Interviewer: What surface does this minibinder cover on the bacterial epoxyqueuosine reductase QueH?

The target sequence is: MKDKLLLHSCCAACSIYVLQQLMSDWDLTVYFYDPNIHPRQEYNQRRDEMKAYCEKLKLDFLEGPYDTKKWLEKTKGLEQEPEKGKRCDICFDLRLGETARLAQAENFAAFATVLTISPHKDAKKISLIGQKLSQIFGVDFLDRDWKKNDGFKIACDLSKQENFYRQNYCGCLYSKKVYKLASSKNSTNLSAL

The 89-residue starting design is: MTQEEMKKALEKLEEKADQMSDELKDLFKVFKIFFKKSETGKFTEEDKLAYVKLYEKLYIFEALNGDDELASDLIILVIKFAEKNLINQ

This is the structural model for those sequences.
């Protein structure tokens, strides 16, 4: 009898390799909780594809609330932060925090995330956040860097075979170049002089 | 997305403008000003700042009104317009 694992997911392409690594050892539930993904069409595209793939594999799928107001409030004042900065840290904490909370509330043995499959995301930061949340909620965090053993390339190859939707941004519209059109703050090093 | 394709998308949104909430109508009016300017001139740095404010307001509106398909269609057009006319000039 396999222990229950709650797996946070942001899209099918990010998840496909991770599912292959976990399905034989765990009773998986995929949890789509991604209030950072905008506009709604992009959110629906990623959610629907992830759900359809879970149905194909006969895996349980849960959609979390689309907490866009909470995400906006938590990231207020951080719109100009660079990628991998404070806004992204809060975004990871929000998504993993809700996953840990649900894992505790529904008696999962552990929680995990697909986020470390991306070479553009800081796996050490995600690991630290997951371990912190494990202590807070009393639920084990399955701490994996999914990039190991060429995992990102394998995920890309599997995604092509499935013809998954190819996303081109994390989902946060503050990361789009449109938002940076007038962000030419003249950063001068005057304080260092 | 070509400028002609964006003009057709704009016209389709205009056909549905009376279905928009007052707030979305106001944001759409602002976008139409930028679209008209793209046909006749260059964008200043002040224009780019104003466009970022339009984008942010529309983003917040769309995020808080997730069932509004016209808001979703408009923000996609706003993004594509910037890519063609403001970023990749």
């Amino acid at each position: 009898m396999k222990d229950k694992l709650l797996l946070h997911s942001c899209c099918a392409a990010c998840s496909i390799y991770v599912l292959q690594q976990l399905m034989s050892d765990w009773d998986l539930t995929v949890y789509f909780y991604d209030p950072n993904i905008h506009p709604r069409q992009e959110y629906n595209q990623r959610r629907d594809e992830m759900k359809a793939y879970c149905e194909k594999l006969k895996l349980d799928f849960l959609e979390g609330p689309y907490d866009t107001k909470k995400w906006l409030e938590k990231t207020k004042g951080l719109e100009q932060e660079p990628e991998k900065g404070k806004r992204c840290d809060i975004c990871f904490d929000l998504r993993l925090g809700e996953t840990a909370r649900l894992a505790q509330a529904e008696n999962f043995a552990a929680f995990a995330t697909v986020l470390t499959i991306s070479p553009h995301k800081d796996a050490k930061k995600i690991s630290l956040i997951g371990q912190k949340l494990s202590q807070i909620f009393g639920v084990d965090f399955l701490d994996r860097d999914w990039k190991k053993n060429d995992g990102f390339k394998i995920a890309c190859d599997l995604s092509k075979q499935e013809n998954f939707y190819r996303q081109n941004y994390c989902g946060c519209l503050y990361s789009k170049k449109v938002y940076k059109l007038a962000s030419s703050k003249n950063s001068t090093n005057l304080s260092a002089l | 997305m070509t400028q002609e394709e964006m003009k057709k998308a704009l016209e389709k949104l205009e056909e549905k403008a009376d279905q928009m909430s007052d707030e979305l109508k106001d944001l759409f009016k602002v976008f139409k000003i930028f679209f008209k300017k793209s046909e006749t001139g260059k964008f200043t740095e002040e224009d780019k700042l104003a466009y970022v404010k339009l984008y942010e307001k529309l983003y917040i509106f769309e995020a808080l009104n997730g069932d509004d398909e016209l808001a979703s269609d408009l923000i996609i057009l706003v993004i594509k317009f910037a890519e063609k006319n403001l970023i990749n000039q």

Designer: The binder's third and fourth helices lie across three target stretches: one around H38, P39 and R40, another from T68 to L72, and a largely hydrophobic one from L173 to A182 that also carries lysines. Every structure and outcome here is a computed prediction, with no laboratory measurement behind it.

Interviewer: With the starting design as the parent sequence, what does I79E do?

Designer: It is expected to help. In helix 4, isoleucine only grazes target L173, K176 and V178, whereas glutamate forms a salt bridge with K176. That charge pairing probably explains the gain, though the pose also shifts. The change is kept.

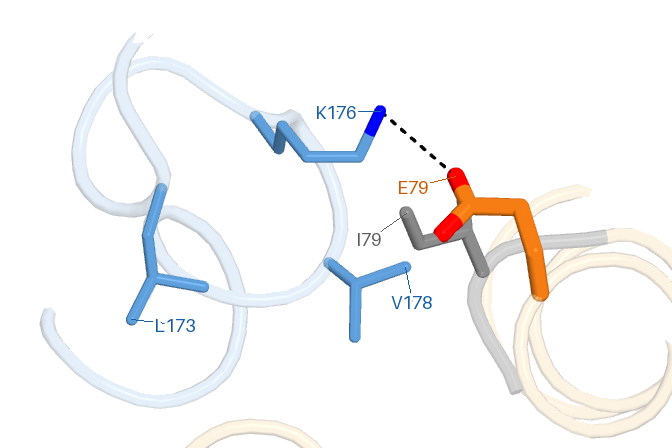
I79E beside target L173, K176 and V178, with the old side chain gray, the new one orange and target residues blue. Dashes in these pictures mark polar contacts in a single prediction; the text follows the consensus of the predictions, so the two can differ.

Interviewer: What about E56W, A63S, L64S and S72N together?

Designer: This combination is expected to hurt, so the parent sequence stays. In a shifted pose, binder W56 reaches target L190 and L193, but serine at 64 gives up leucine's contacts with target K69 and L72. That loss may matter, although no single change can be blamed.

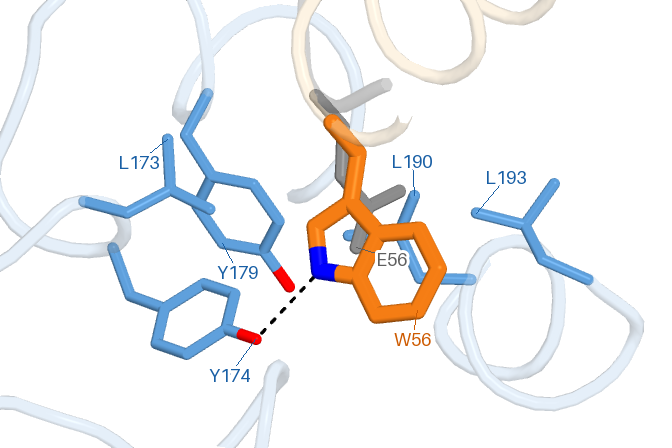
E56W with target L173, Y174, Y179, L190 and L193.

Interviewer: And Y59V, in helix 3?

Designer: That should help, and it carries forward. Valine keeps tyrosine's contacts with target H38, P39 and L173, dropping K176. Meanwhile, binder Y51 and V52 settle against target V178 and L181, suggesting that the smaller side chain lets the helix sit better.

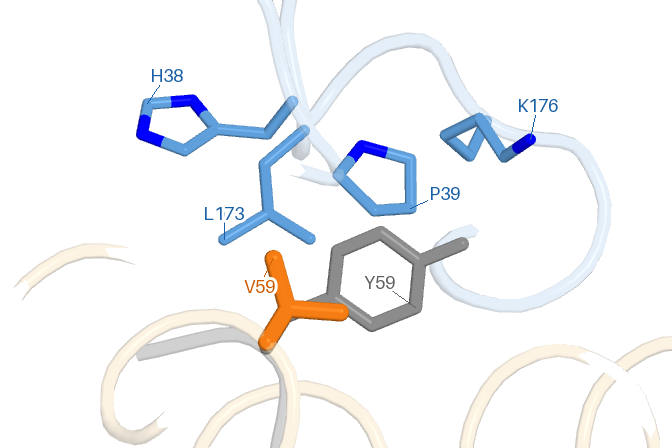
Y59V with target H38, P39, L173 and K176.

Interviewer: How does a mutant with Y55D, L64D, G66S and E79D fare?

Designer: These changes are expected to hurt badly. All three aspartates form salt bridges with target K69 or K176, yet binder positions 51, 55 and 79 lose target V178, and binder V52 loses target L181. Charge pairs apparently cannot replace that hydrophobic contact.

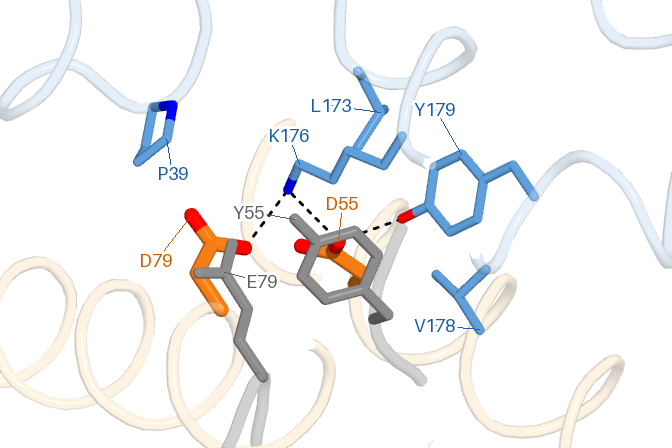
Y55D and E79D with target P39, L173, K176, V178 and Y179.

Interviewer: What does L64N do alone?

Designer: It is predicted to hurt. Leucine, at the end of helix 3, rests against target T68 and K69, while the polar asparagine hardly reaches them. Leucine likely suits the nonpolar parts of those side chains, and it stays.

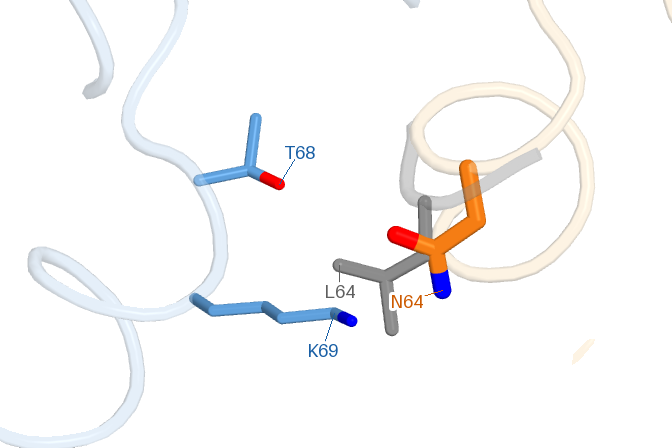
L64N with target T68 and K69.

Interviewer: And E56F?

Designer: Little difference is expected, so glutamate remains. Its hydrogen bond to target Y174 gives way to ring contacts with target L173, V178 and Y179. The pose shifts and binder Y51 and V52 lose some contacts, so gains and losses may cancel.

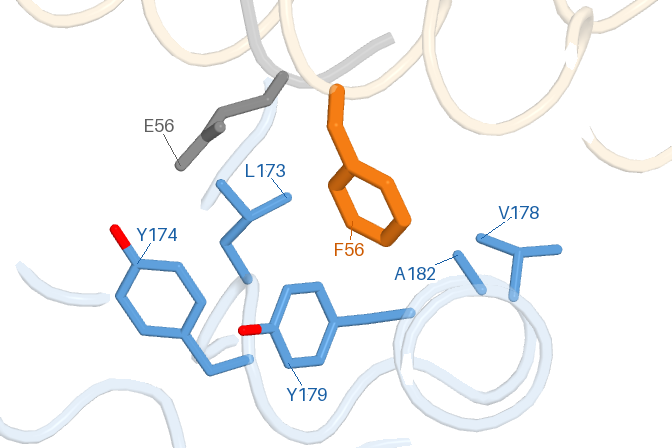
E56F with target L173, Y174, V178, Y179 and A182.

Interviewer: What happens with K48H, S72D, E79L and L86I?

Designer: Together they should hurt a great deal, and none is kept. Leucine at 79 still touches target K176 but cannot pair with its charge, and isoleucine at 86 loses target L181. Binder positions 48 and 72 have little contact to lose. The missing salt bridge is a plausible cause, though it isn't isolated here.

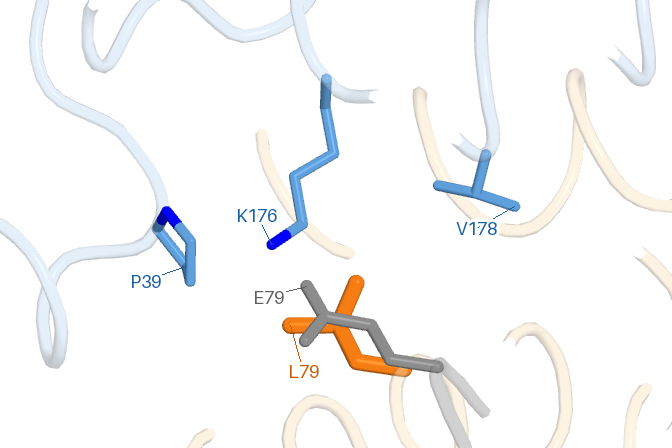
E79L with target P39, K176 and V178.

Interviewer: What about L49I, E62D, A63G and I87L?

Designer: This set is expected to help, and the mutant becomes the parent sequence. Binder D62 keeps glutamate's hydrogen bond to the backbone of target R40 and adds one through its own backbone. At binder position 63, the backbone bond moves from target R40 to T68, while binder G66 gains one to R40. Positions 49 and 87 keep their partners. Smaller side chains may let the end of helix 3 fit more closely, but the credit belongs to the group.

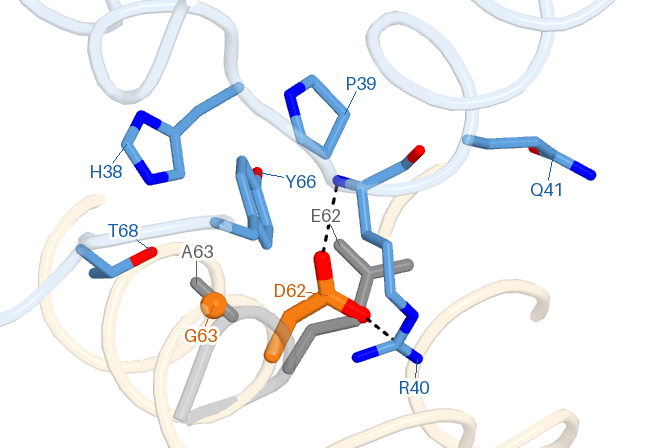
A63G and E62D with target H38, P39, R40, Q41, Y66 and T68.

Interviewer: What if L87I restores the earlier residue?

Designer: The predicted effect is neutral, and leucine stays. In the binder's tail, both residues touch target K177, and isoleucine trades target L181 for V178. This suggests I87L contributes little to the group's gain.

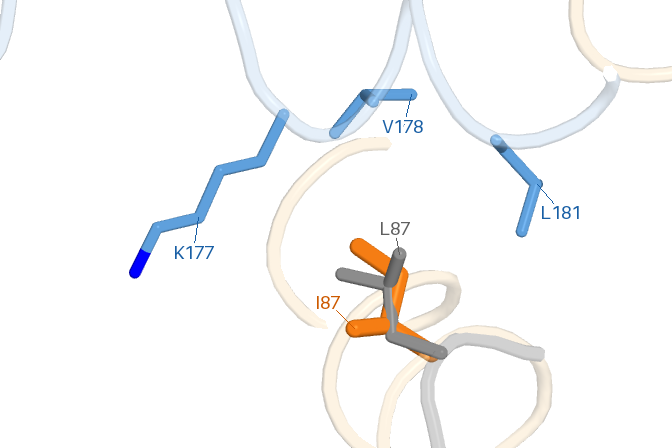
L87I with target K177, V178 and L181.

Interviewer: And I49E, in helix 3?

Designer: It should neither help nor hurt, so it isn't adopted. Glutamate keeps the contact with target A182 and adds a salt bridge to target K185. The contacts don't explain why that brings no benefit.

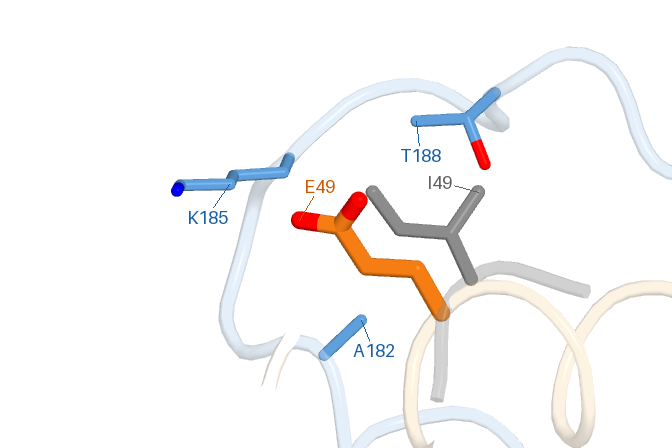
I49E with target A182, K185 and T188.

Interviewer: What does D62P do?

Designer: Proline is expected to hurt severely. Both of aspartate's hydrogen bonds with target R40 disappear, as does the bond from binder G63 to target T68. Proline lacks a backbone amide hydrogen and constrains the chain, so it probably distorts this end of the helix.

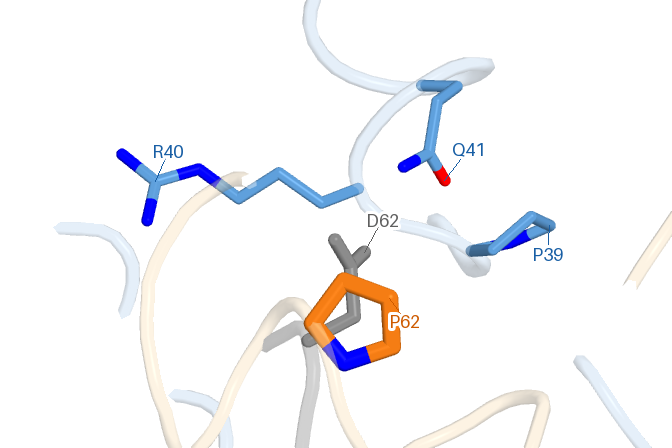
D62P with target P39, R40 and Q41.

Interviewer: How about S72Y, in helix 4?

Designer: That change is predicted to hurt. Serine has no stable partner, while tyrosine lies against target P39 and Q41. However, binder E56 now sits near the target's own E79. Repulsion between them might offset the added contact, but the cause is uncertain.

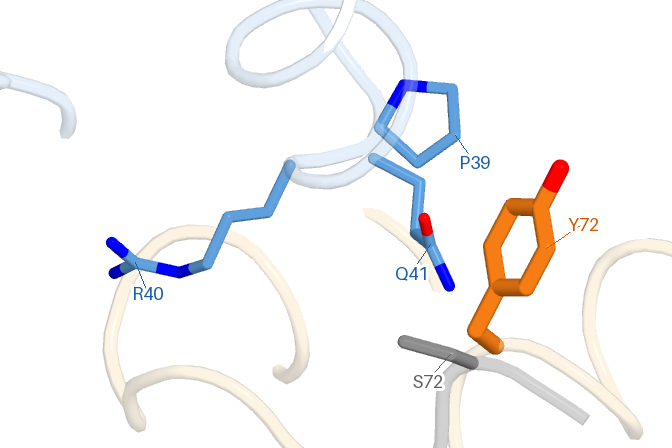
S72Y with target P39, R40 and Q41.

Interviewer: And D62Y, L64D, I75Y and E79D together?

Designer: They are expected to hurt greatly. In the parent sequence, these positions hold target R40, T68, K69, P39 and K176. The mutant cannot be placed reliably on the target, so there are no new contacts to interpret.

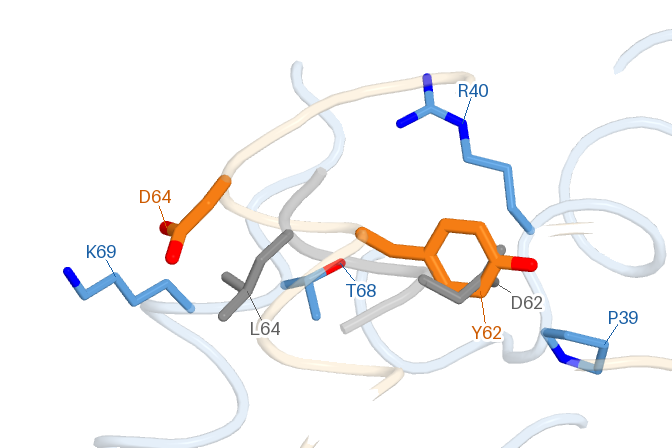
D62Y and L64D with target P39, R40, T68 and K69.

Interviewer: What about V52L, Y55D, D62E and N65Q?

Designer: These should hurt heavily, and they are dropped. Binder position 52 leaves target Y179 and L181 for A182. Aspartate at 55 hydrogen-bonds to target Y179 but loses tyrosine's contacts with target L173 and V178. Binder E62 keeps only the bond to target R40's backbone, and the pose shifts. Both mutants containing Y55D fare poorly, which hints that the ring matters without proving it.

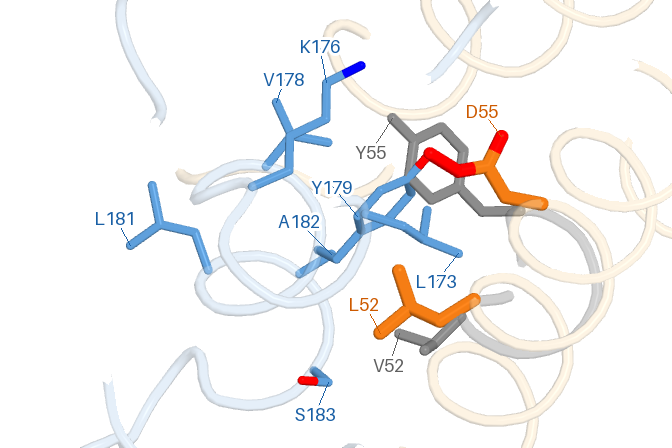
V52L and Y55D with target L173, K176, V178, Y179, L181, A182 and S183.

Interviewer: And E56I, I60F, G66R and L86Y?

Designer: The expectation is that they hurt. Binder F60 reaches beyond target L72 to H38, W71, L173 and Y174, and binder R66 adds contact with target R40 and Y66. But position 56 loses its hydrogen bond to target Y174, and tyrosine at 86 only brushes target L181. Extra bulk in one place may cost fit elsewhere.

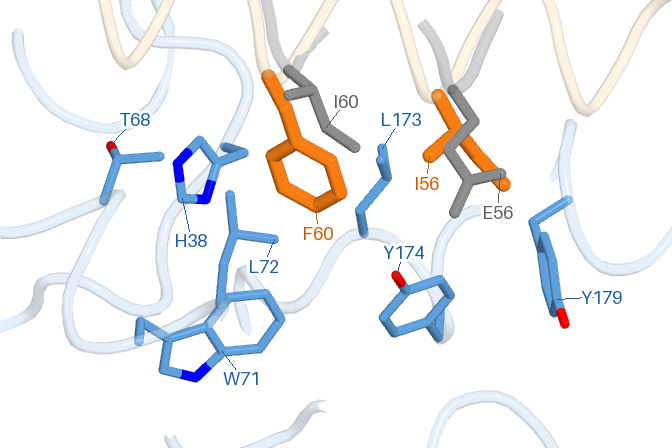
I60F and E56I with target H38, T68, W71, L72, L173, Y174 and Y179.

Interviewer: Which design comes out best overall?

Designer: The one carrying L49I, Y59V, E62D, A63G, I79E and I87L. Together, these changes are expected to help greatly relative to the start, and the interface is predicted with confidence.

Its sequence is: MTQEEMKKALEKLEEKADQMSDELKDLFKVFKIFFKKSETGKFTEEDKIAYVKLYEKLVIFDGLNGDDELASDLIILVEKFAEKNLLNQ

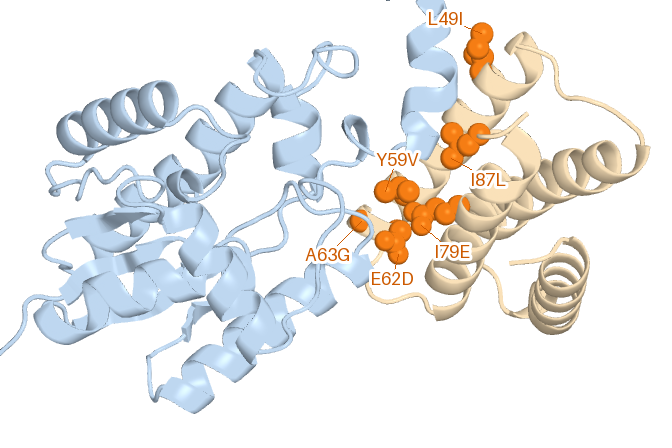
The final complex, with the target pale blue, the binder pale orange and side chains that differ from the start as orange spheres.

Interviewer: So what does this target want from a binder?

Designer: The predictions favor hydrophobic cover over target L173, V178, Y179 and L181, supplied by binder Y51, V52, Y55, A82 and L86, with glutamate at binder position 79 pairing with target K176. Along helix 3, they favor a compact valine at 59 and leucine at 64 against target T68 and K69. Aspartate at 62 and glycine at 63, favored as part of a group, make backbone hydrogen bonds to target R40 and T68. Binder positions 49, 56 and 87 each tolerate an alternative.

The predictions argue against proline at 62, asparagine at 64 and tyrosine at 72, and, less directly, against aspartate at 55 or removing the charge at 79. An added contact or salt bridge is not enough in itself, and several of the poorer mutants share a loss of contact with target V178 and L181.